# Designing a minibinder for a YlxR domain protein

The target is a YlxR domain-containing protein from Microbacteriaceae. Its site spans helices, strands and loops and is rich in arginine.

Target sequence: MIAAGQHECQLVGRPRGECKMEPVRTCIGCRMRADRSSLLRVVARDSELVVDEMASLPGRGAWLHPTVACCEQALKRRAFGRALRVSSALDTQTLENRLNG

Starting binder, 78 residues: QSFQQALLELVENEPYAGLVNAYFELMDRMMPVYDDSPEAQAEDAAEWAALSPAQRARMMREYRRHHRRLQRIIRRRQ

A model of the two together, with the target as the first chain:
């Protein structure tokens, strides 16, 4: 069961070639789709959840709104381990520090 | 959209947290959290394809069952 894959640009008649077709990703916290540029990428390294500021680190990643609320919701669901294919507990301190404001 | 937001609020409510988390677990298995790397996308596709049609059907039924129950709970509370 896949959500309809149609982008807002296509549905509202914008030219496809001139549409600002930023890639969209699903926030692992709130599970809302958002432009990739508005999300943080995180990866797992040695049982630590690492913030990939440049979205350039190799391997599997997950995307998250840079808010404490979305981070806490992902943690409550234990979503990072499932998304990143890590069975051990992840150290989330670096991510939480990055989002603490 | 409002359903997913209601689920995220409901997951903080102790009587329902387990049910909501089970629903999210099914959702994550059926629609993995997205990654833009080709290797991860291929791995996710292969994992889904490796399930038998019966296994996929069972997961779909469980997902729909949890979904309907959560819809009823949210409707009663709102």

Nothing here has been measured: all structures and effects on binding are computed predictions. Each design is made from, and compared with, the best so far, called the reference. Swaps always refer to binder residues.

## 1. D28V

Would ordering D28V give me a better binder? No, the prediction is a worse one. On binder helix 2, D28 forms salt bridges with target R31 and R82. Valine has no charge to pair with them, which may explain why the variant has no reliably placed binding pose.

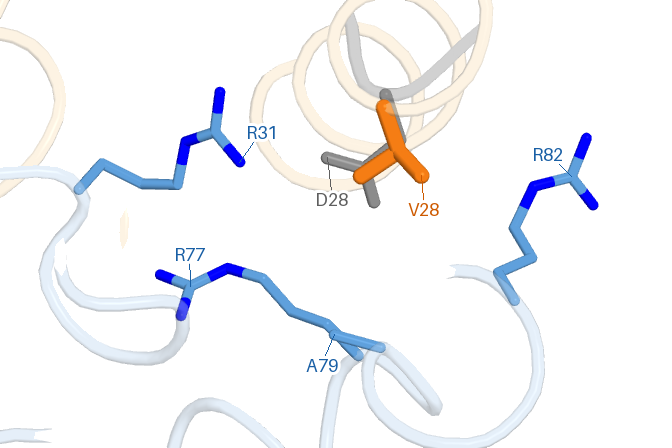
D28V near target R31, R77 and R82, with the old side chain gray, the new one orange and target residues blue. Dashes in these pictures mark polar contacts in a single prediction; the text goes by what most predictions agree on, which may be fewer bonds.

## 2. M31L

Is the binder improved by M31L? It appears not; predicted binding holds steady. The binder's loop methionine only grazes target R31, and leucine makes no lasting contact, so there seems little to lose.

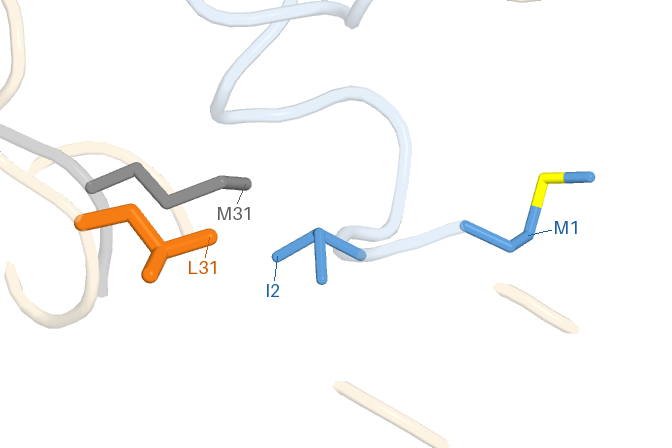
M31L with target M1 and I2.

## 3. E47L

Would E47L help or hurt the interaction? Neither, really, in the model. E47, on binder helix 3, forms a salt bridge with target R85, which leucine merely brushes. The bridge may be dispensable because binder D44 also pairs with that arginine.

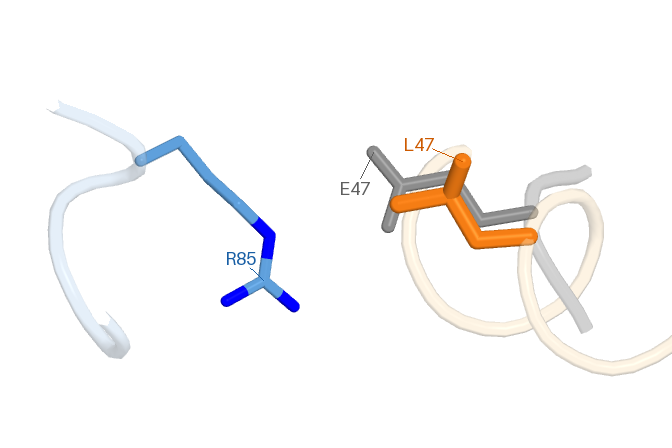
E47L beside target R85.

## 4. P32D

Could P32D weaken the interaction? Unlikely; it is expected to stay similar. This binder loop position trades a faint contact with target R85 for one with target R33, while binder D28 stops packing against target R82. The added acid forms no salt bridge.

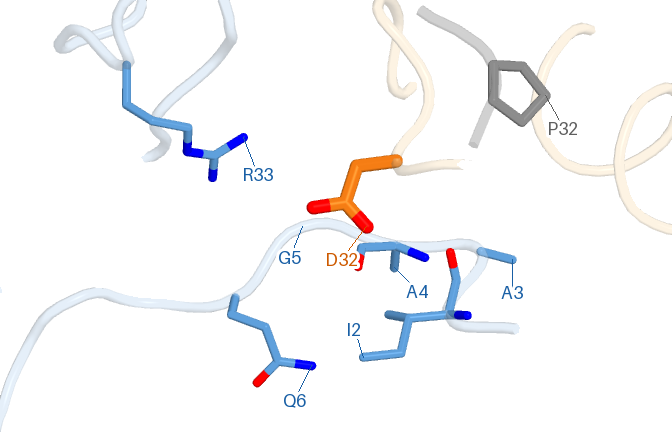
P32D near target Q6 and R33, with the old binder overlaid on the new pose.

## 5. F24V/D28K

Any binding benefit from F24V/D28K? None; it is a large predicted liability. On binder helix 2, F24 lies against target R31 and R77, and D28 pairs with target R31 and R82. The variant finds no dependable pose. Losing the ring and placing a positive lysine among arginines could both contribute.

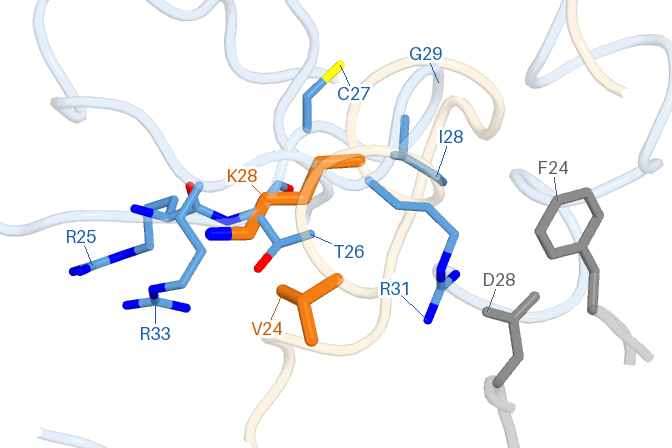
F24V/D28K overlaid on the earlier pose, with target residues including I28, R31 and R33.

## 6. Y34L

Is it true that Y34L would leave binding unaffected? Yes, essentially, by prediction. Leucine keeps this binder loop's contact with target T26 and adds target I28. Binder Q4 and V11 gain packing while E12 and E25 lose it, apparently an even trade.

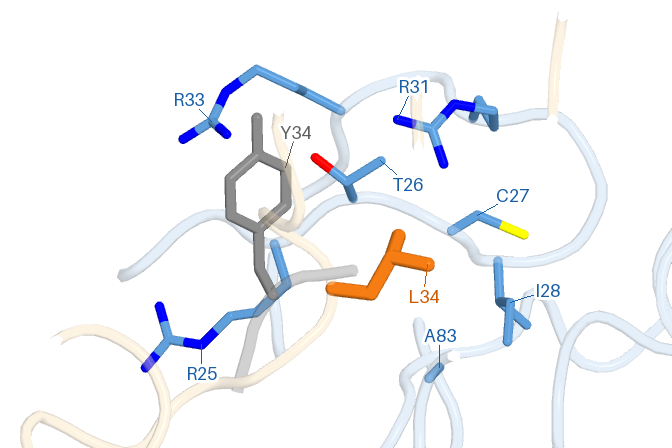
Y34L with target T26, I28 and A83.

## 7. L8G/D28N

Would ordering L8G/D28N get me a better binder? No, it is modelled as worse, with an uncertain pose. Glycine removes the helix 1 side chain that rests on target C30 and Q73, and may loosen the helix. Asparagine resembles binder D28 in shape but lacks the charge for its salt bridges. Either swap could be responsible.

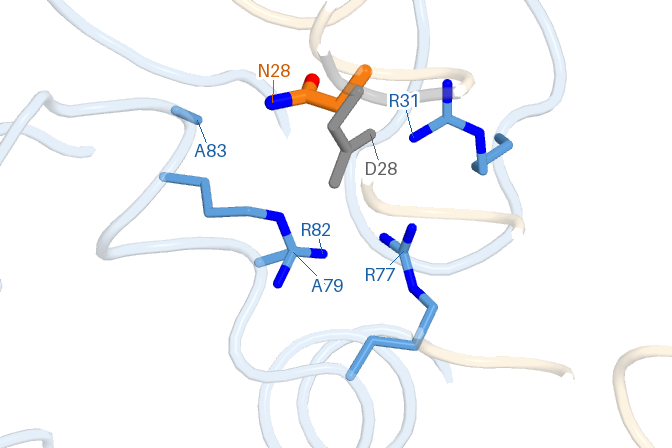
D28N overlaid on the earlier pose, near target R31, R77 and R82.

## 8. M31Y/D44Y

Is the binder improved by M31Y/D44Y? Apparently not; computed binding is about the same. Binder position 31 still only skims target R31. On helix 3, binder Y44 replaces salt bridges to target R60 and R85 with packing and a hydrogen bond to R60. These may offset the losses, which include binder A40's backbone hydrogen bond to R60.

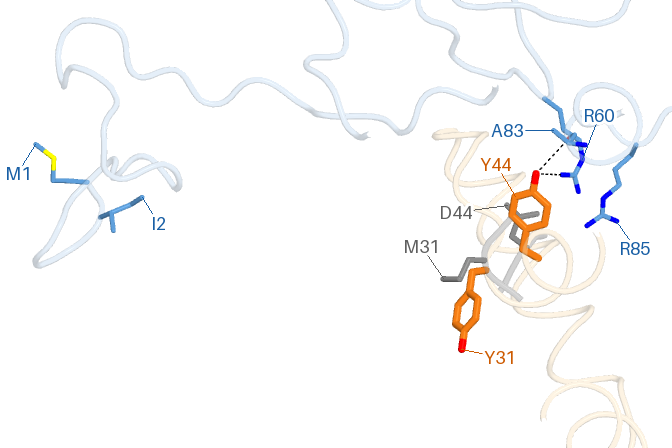
M31Y/D44Y with target residues including R60, A83 and R85.

## 9. F24Y/D44Y

Would F24Y/D44Y help or hurt? Hurt, the model predicts, and no clear pose emerges. D44Y is tolerated alongside M31Y, so suspicion falls on F24Y, whose hydroxyl may fit poorly where the ring meets target R31 and R77. Neither swap is tried alone, however.

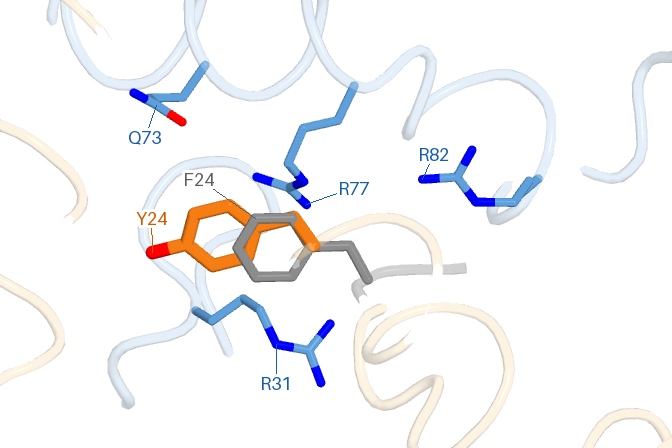
F24Y among target R31, Q73, R77 and R82.

## 10. Q4F

Could Q4F weaken the interaction? Unlikely; it is predicted to strengthen it. On binder helix 1, glutamine hardly reaches target C30 and R31, whereas phenylalanine packs against both and against target R77. A flat ring plausibly suits the broad faces of these arginines. Binder Q5 also gains a hydrogen bond to target Q73, though binder D36 loses its bridge to target R25. This design becomes the reference.

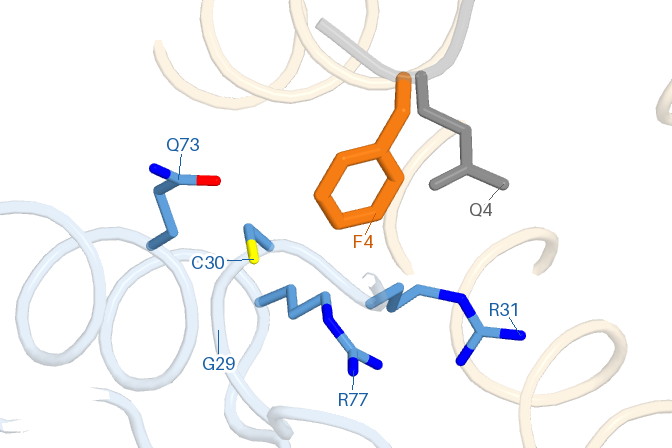
Q4F near target C30, R31 and R77, with the old binder overlaid on the new pose.

## 11. E25L/E43D

Any benefit from E25L/E43D? None; the pair is a predicted liability. On binder helix 2, L25 packs against target R82 more fully than glutamate does. The shorter D43 on helix 3 keeps the bridge to target R60, and binder D36 regains its bridge to target R25. These contacts do not explain the decline.

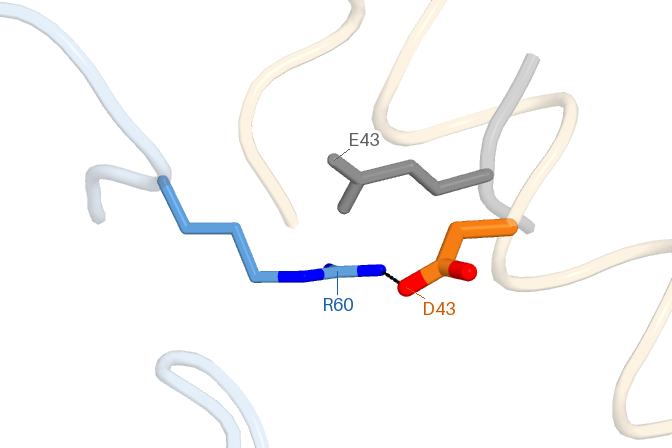
E43D beside target R60.

## 12. F4Y/Q5L

Is it true that F4Y/Q5L would leave binding unaffected? No, predicted binding rises. Binder Y4 retains the ring's packing and adds hydrogen bonds to target R77 and the backbone of target G29. Binder L5 gives up the hydrogen bond to target Q73, so tyrosine seems the likelier contributor. Both swaps enter the reference.

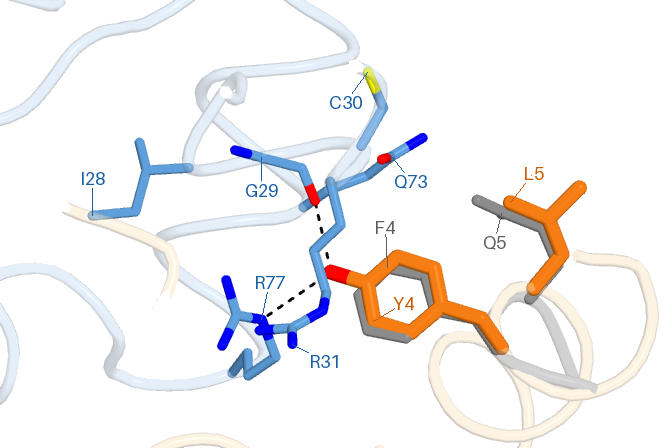
F4Y/Q5L with target G29, Q73 and R77.

## 13. Y4F

Would ordering Y4F give me a better binder than I have now? No, a worse one is expected. Phenylalanine still lies against target R31 and R77 but loses both hydrogen bonds and the packing on target C30. Because binder L5 stays, this reversal isolates the value of the hydroxyl, which probably anchors the ring.

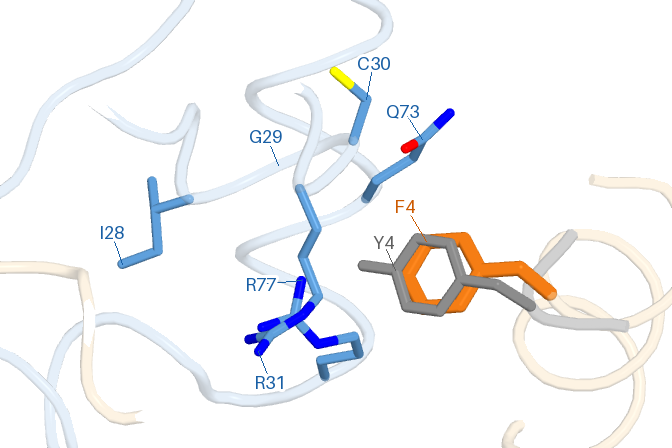
Y4F among target G29, C30, R31 and R77.

## 14. E25Q/Y34V

Is the binder improved by E25Q/Y34V? It appears not; predicted binding worsens sharply, and the pose is unresolved. In the reference, binder E25 only grazes target R82, while binder Y34 sits against target I28 and A83. Leucine is tolerated at 34 in the starting binder, but valine may be too short or awkwardly branched. The charge lost at 25 may matter too.

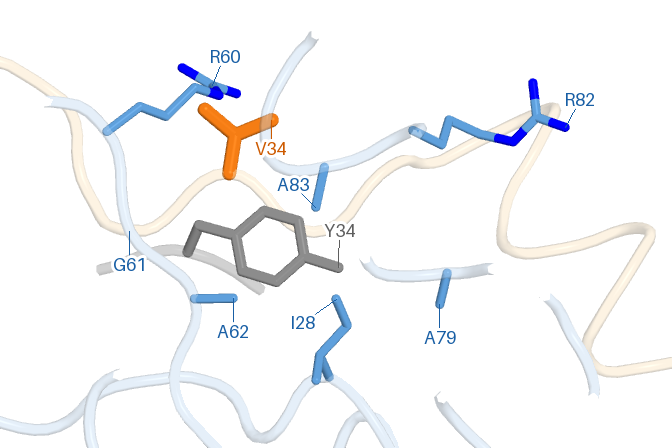
Y34V with target residues including I28 and A83.

## 15. Y4H/H66L

Would Y4H/H66L help or hurt? Hurt, and badly, by prediction. The smaller histidine loses tyrosine's hydrogen bonds and packs against target M32 instead. The pose shifts, and binder L8 and E12 lose their packing on target Q73 and K76, respectively. Position 66, on binder helix 4, has no stable target contact either way, though an indirect effect remains possible.

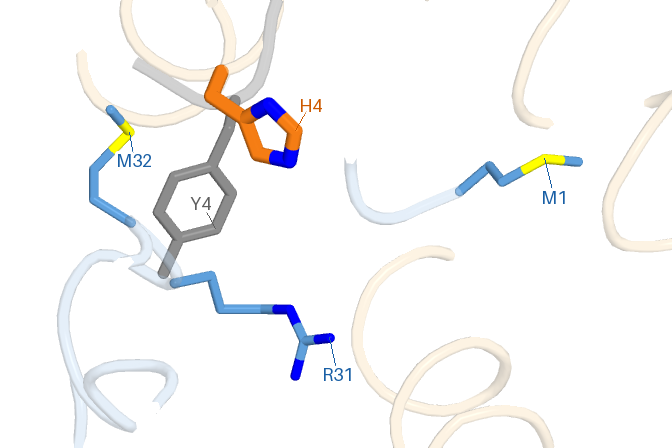
Y4H near target M1, R31 and M32, with the old binder overlaid on the new pose.

## 16. R29H/A45S

Could R29H/A45S weaken the interaction? Yes, a large drop is predicted. Neither original residue, on binder helices 2 and 3, holds a target contact. H29 gains a hydrogen bond to target R82, S45 gains nothing, and binder M27 loses its packing on target R77. These small changes do not account for so large a fall.

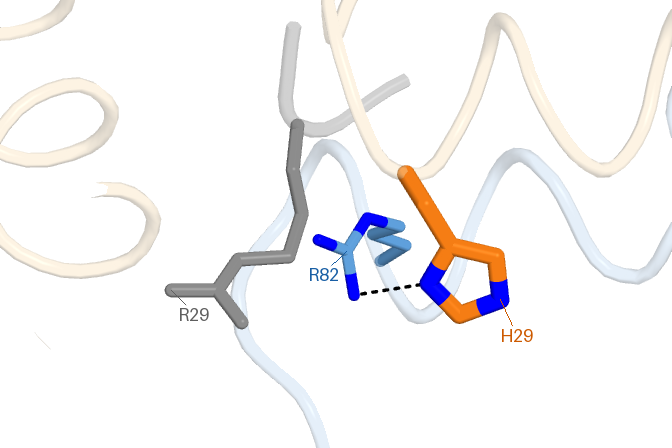
R29H beside target R82.

## 17. V11L/N13E

Any binding benefit from V11L/N13E? Yes, a predicted benefit. On binder helix 1, valine scarcely reaches target K76, while the longer leucine lies against target K76 and R77, probably using their hydrocarbon stems. Binder L8 gains packing on R77 as M27 loses it, and binder D35 packs against target R60. E13, in a binder loop, has no lasting contact, but its charge may suit this positive site. The credit cannot be divided, and both swaps are kept.

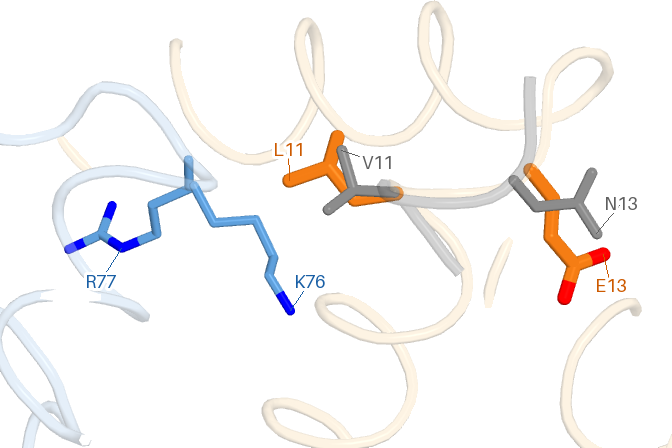
V11L/N13E with target K76 and R77.

## 18. Y4M/E43A

Is it true that Y4M/E43A would leave binding unaffected? No, modelled binding drops steeply, leaving no trustworthy pose. Methionine lacks the ring and hydroxyl of binder Y4, and alanine cannot keep binder E43's salt bridge to target R60. Two separate parts of the interface change at once, so neither takes sole blame.

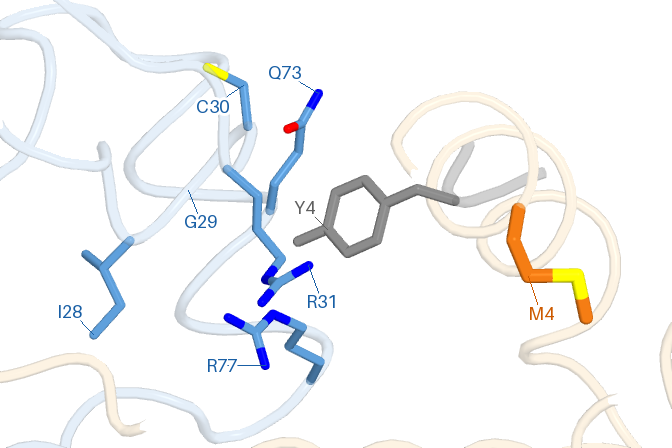
Y4M overlaid on the earlier pose, near target G29, C30, R31 and R77.

## Which design comes out best?

Design 17 does. It carries Q4Y/Q5L/V11L/N13E, has a confidently modelled interface and is predicted to bind far better than the start.

Final sequence: QSFYLALLELLEEEPYAGLVNAYFELMDRMMPVYDDSPEAQAEDAAEWAALSPAQRARMMREYRRHHRRLQRIIRRRQ

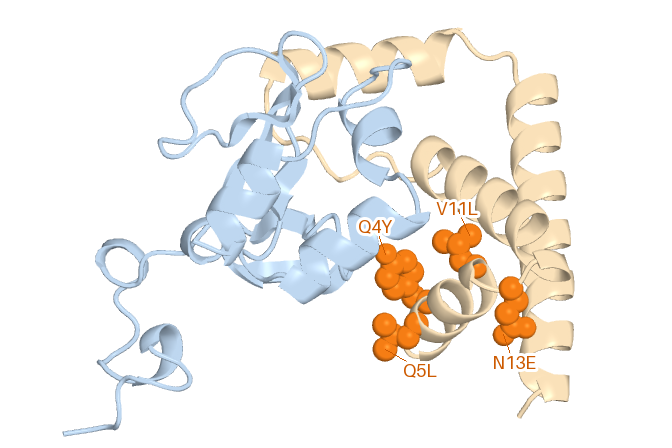
The final complex, with the target pale blue, the binder pale orange and side chains that differ from the start as orange spheres.

## What does this target want from a binder?

The predictions favor packing against the target's long basic side chains, supported by acids that pair with their charges. The clearest preference is tyrosine at binder position 4, with its ring against target C30, R31 and R77 and hydrogen bonds to target G29 and R77. Binder leucines 8 and 11 extend that packing to target K76, although neither is tested alone.

They also favor keeping binder D28, which bridges target R77 and R82 in the final complex, and, less certainly, F24 and a tyrosine or leucine at 34. Binder D36, E43 and D44 pair with further arginines, but not every salt bridge is needed: designs without the acid at 44 or 47 fare about the same.

The swaps to avoid are those that remove the charge at 28 or replace tyrosine at 4. Binder positions 24, 25 and 43 call for caution, since every paired swap involving them lowers predicted binding. So does R29H/A45S, which shows that residues without steady target contacts are not automatically safe to change.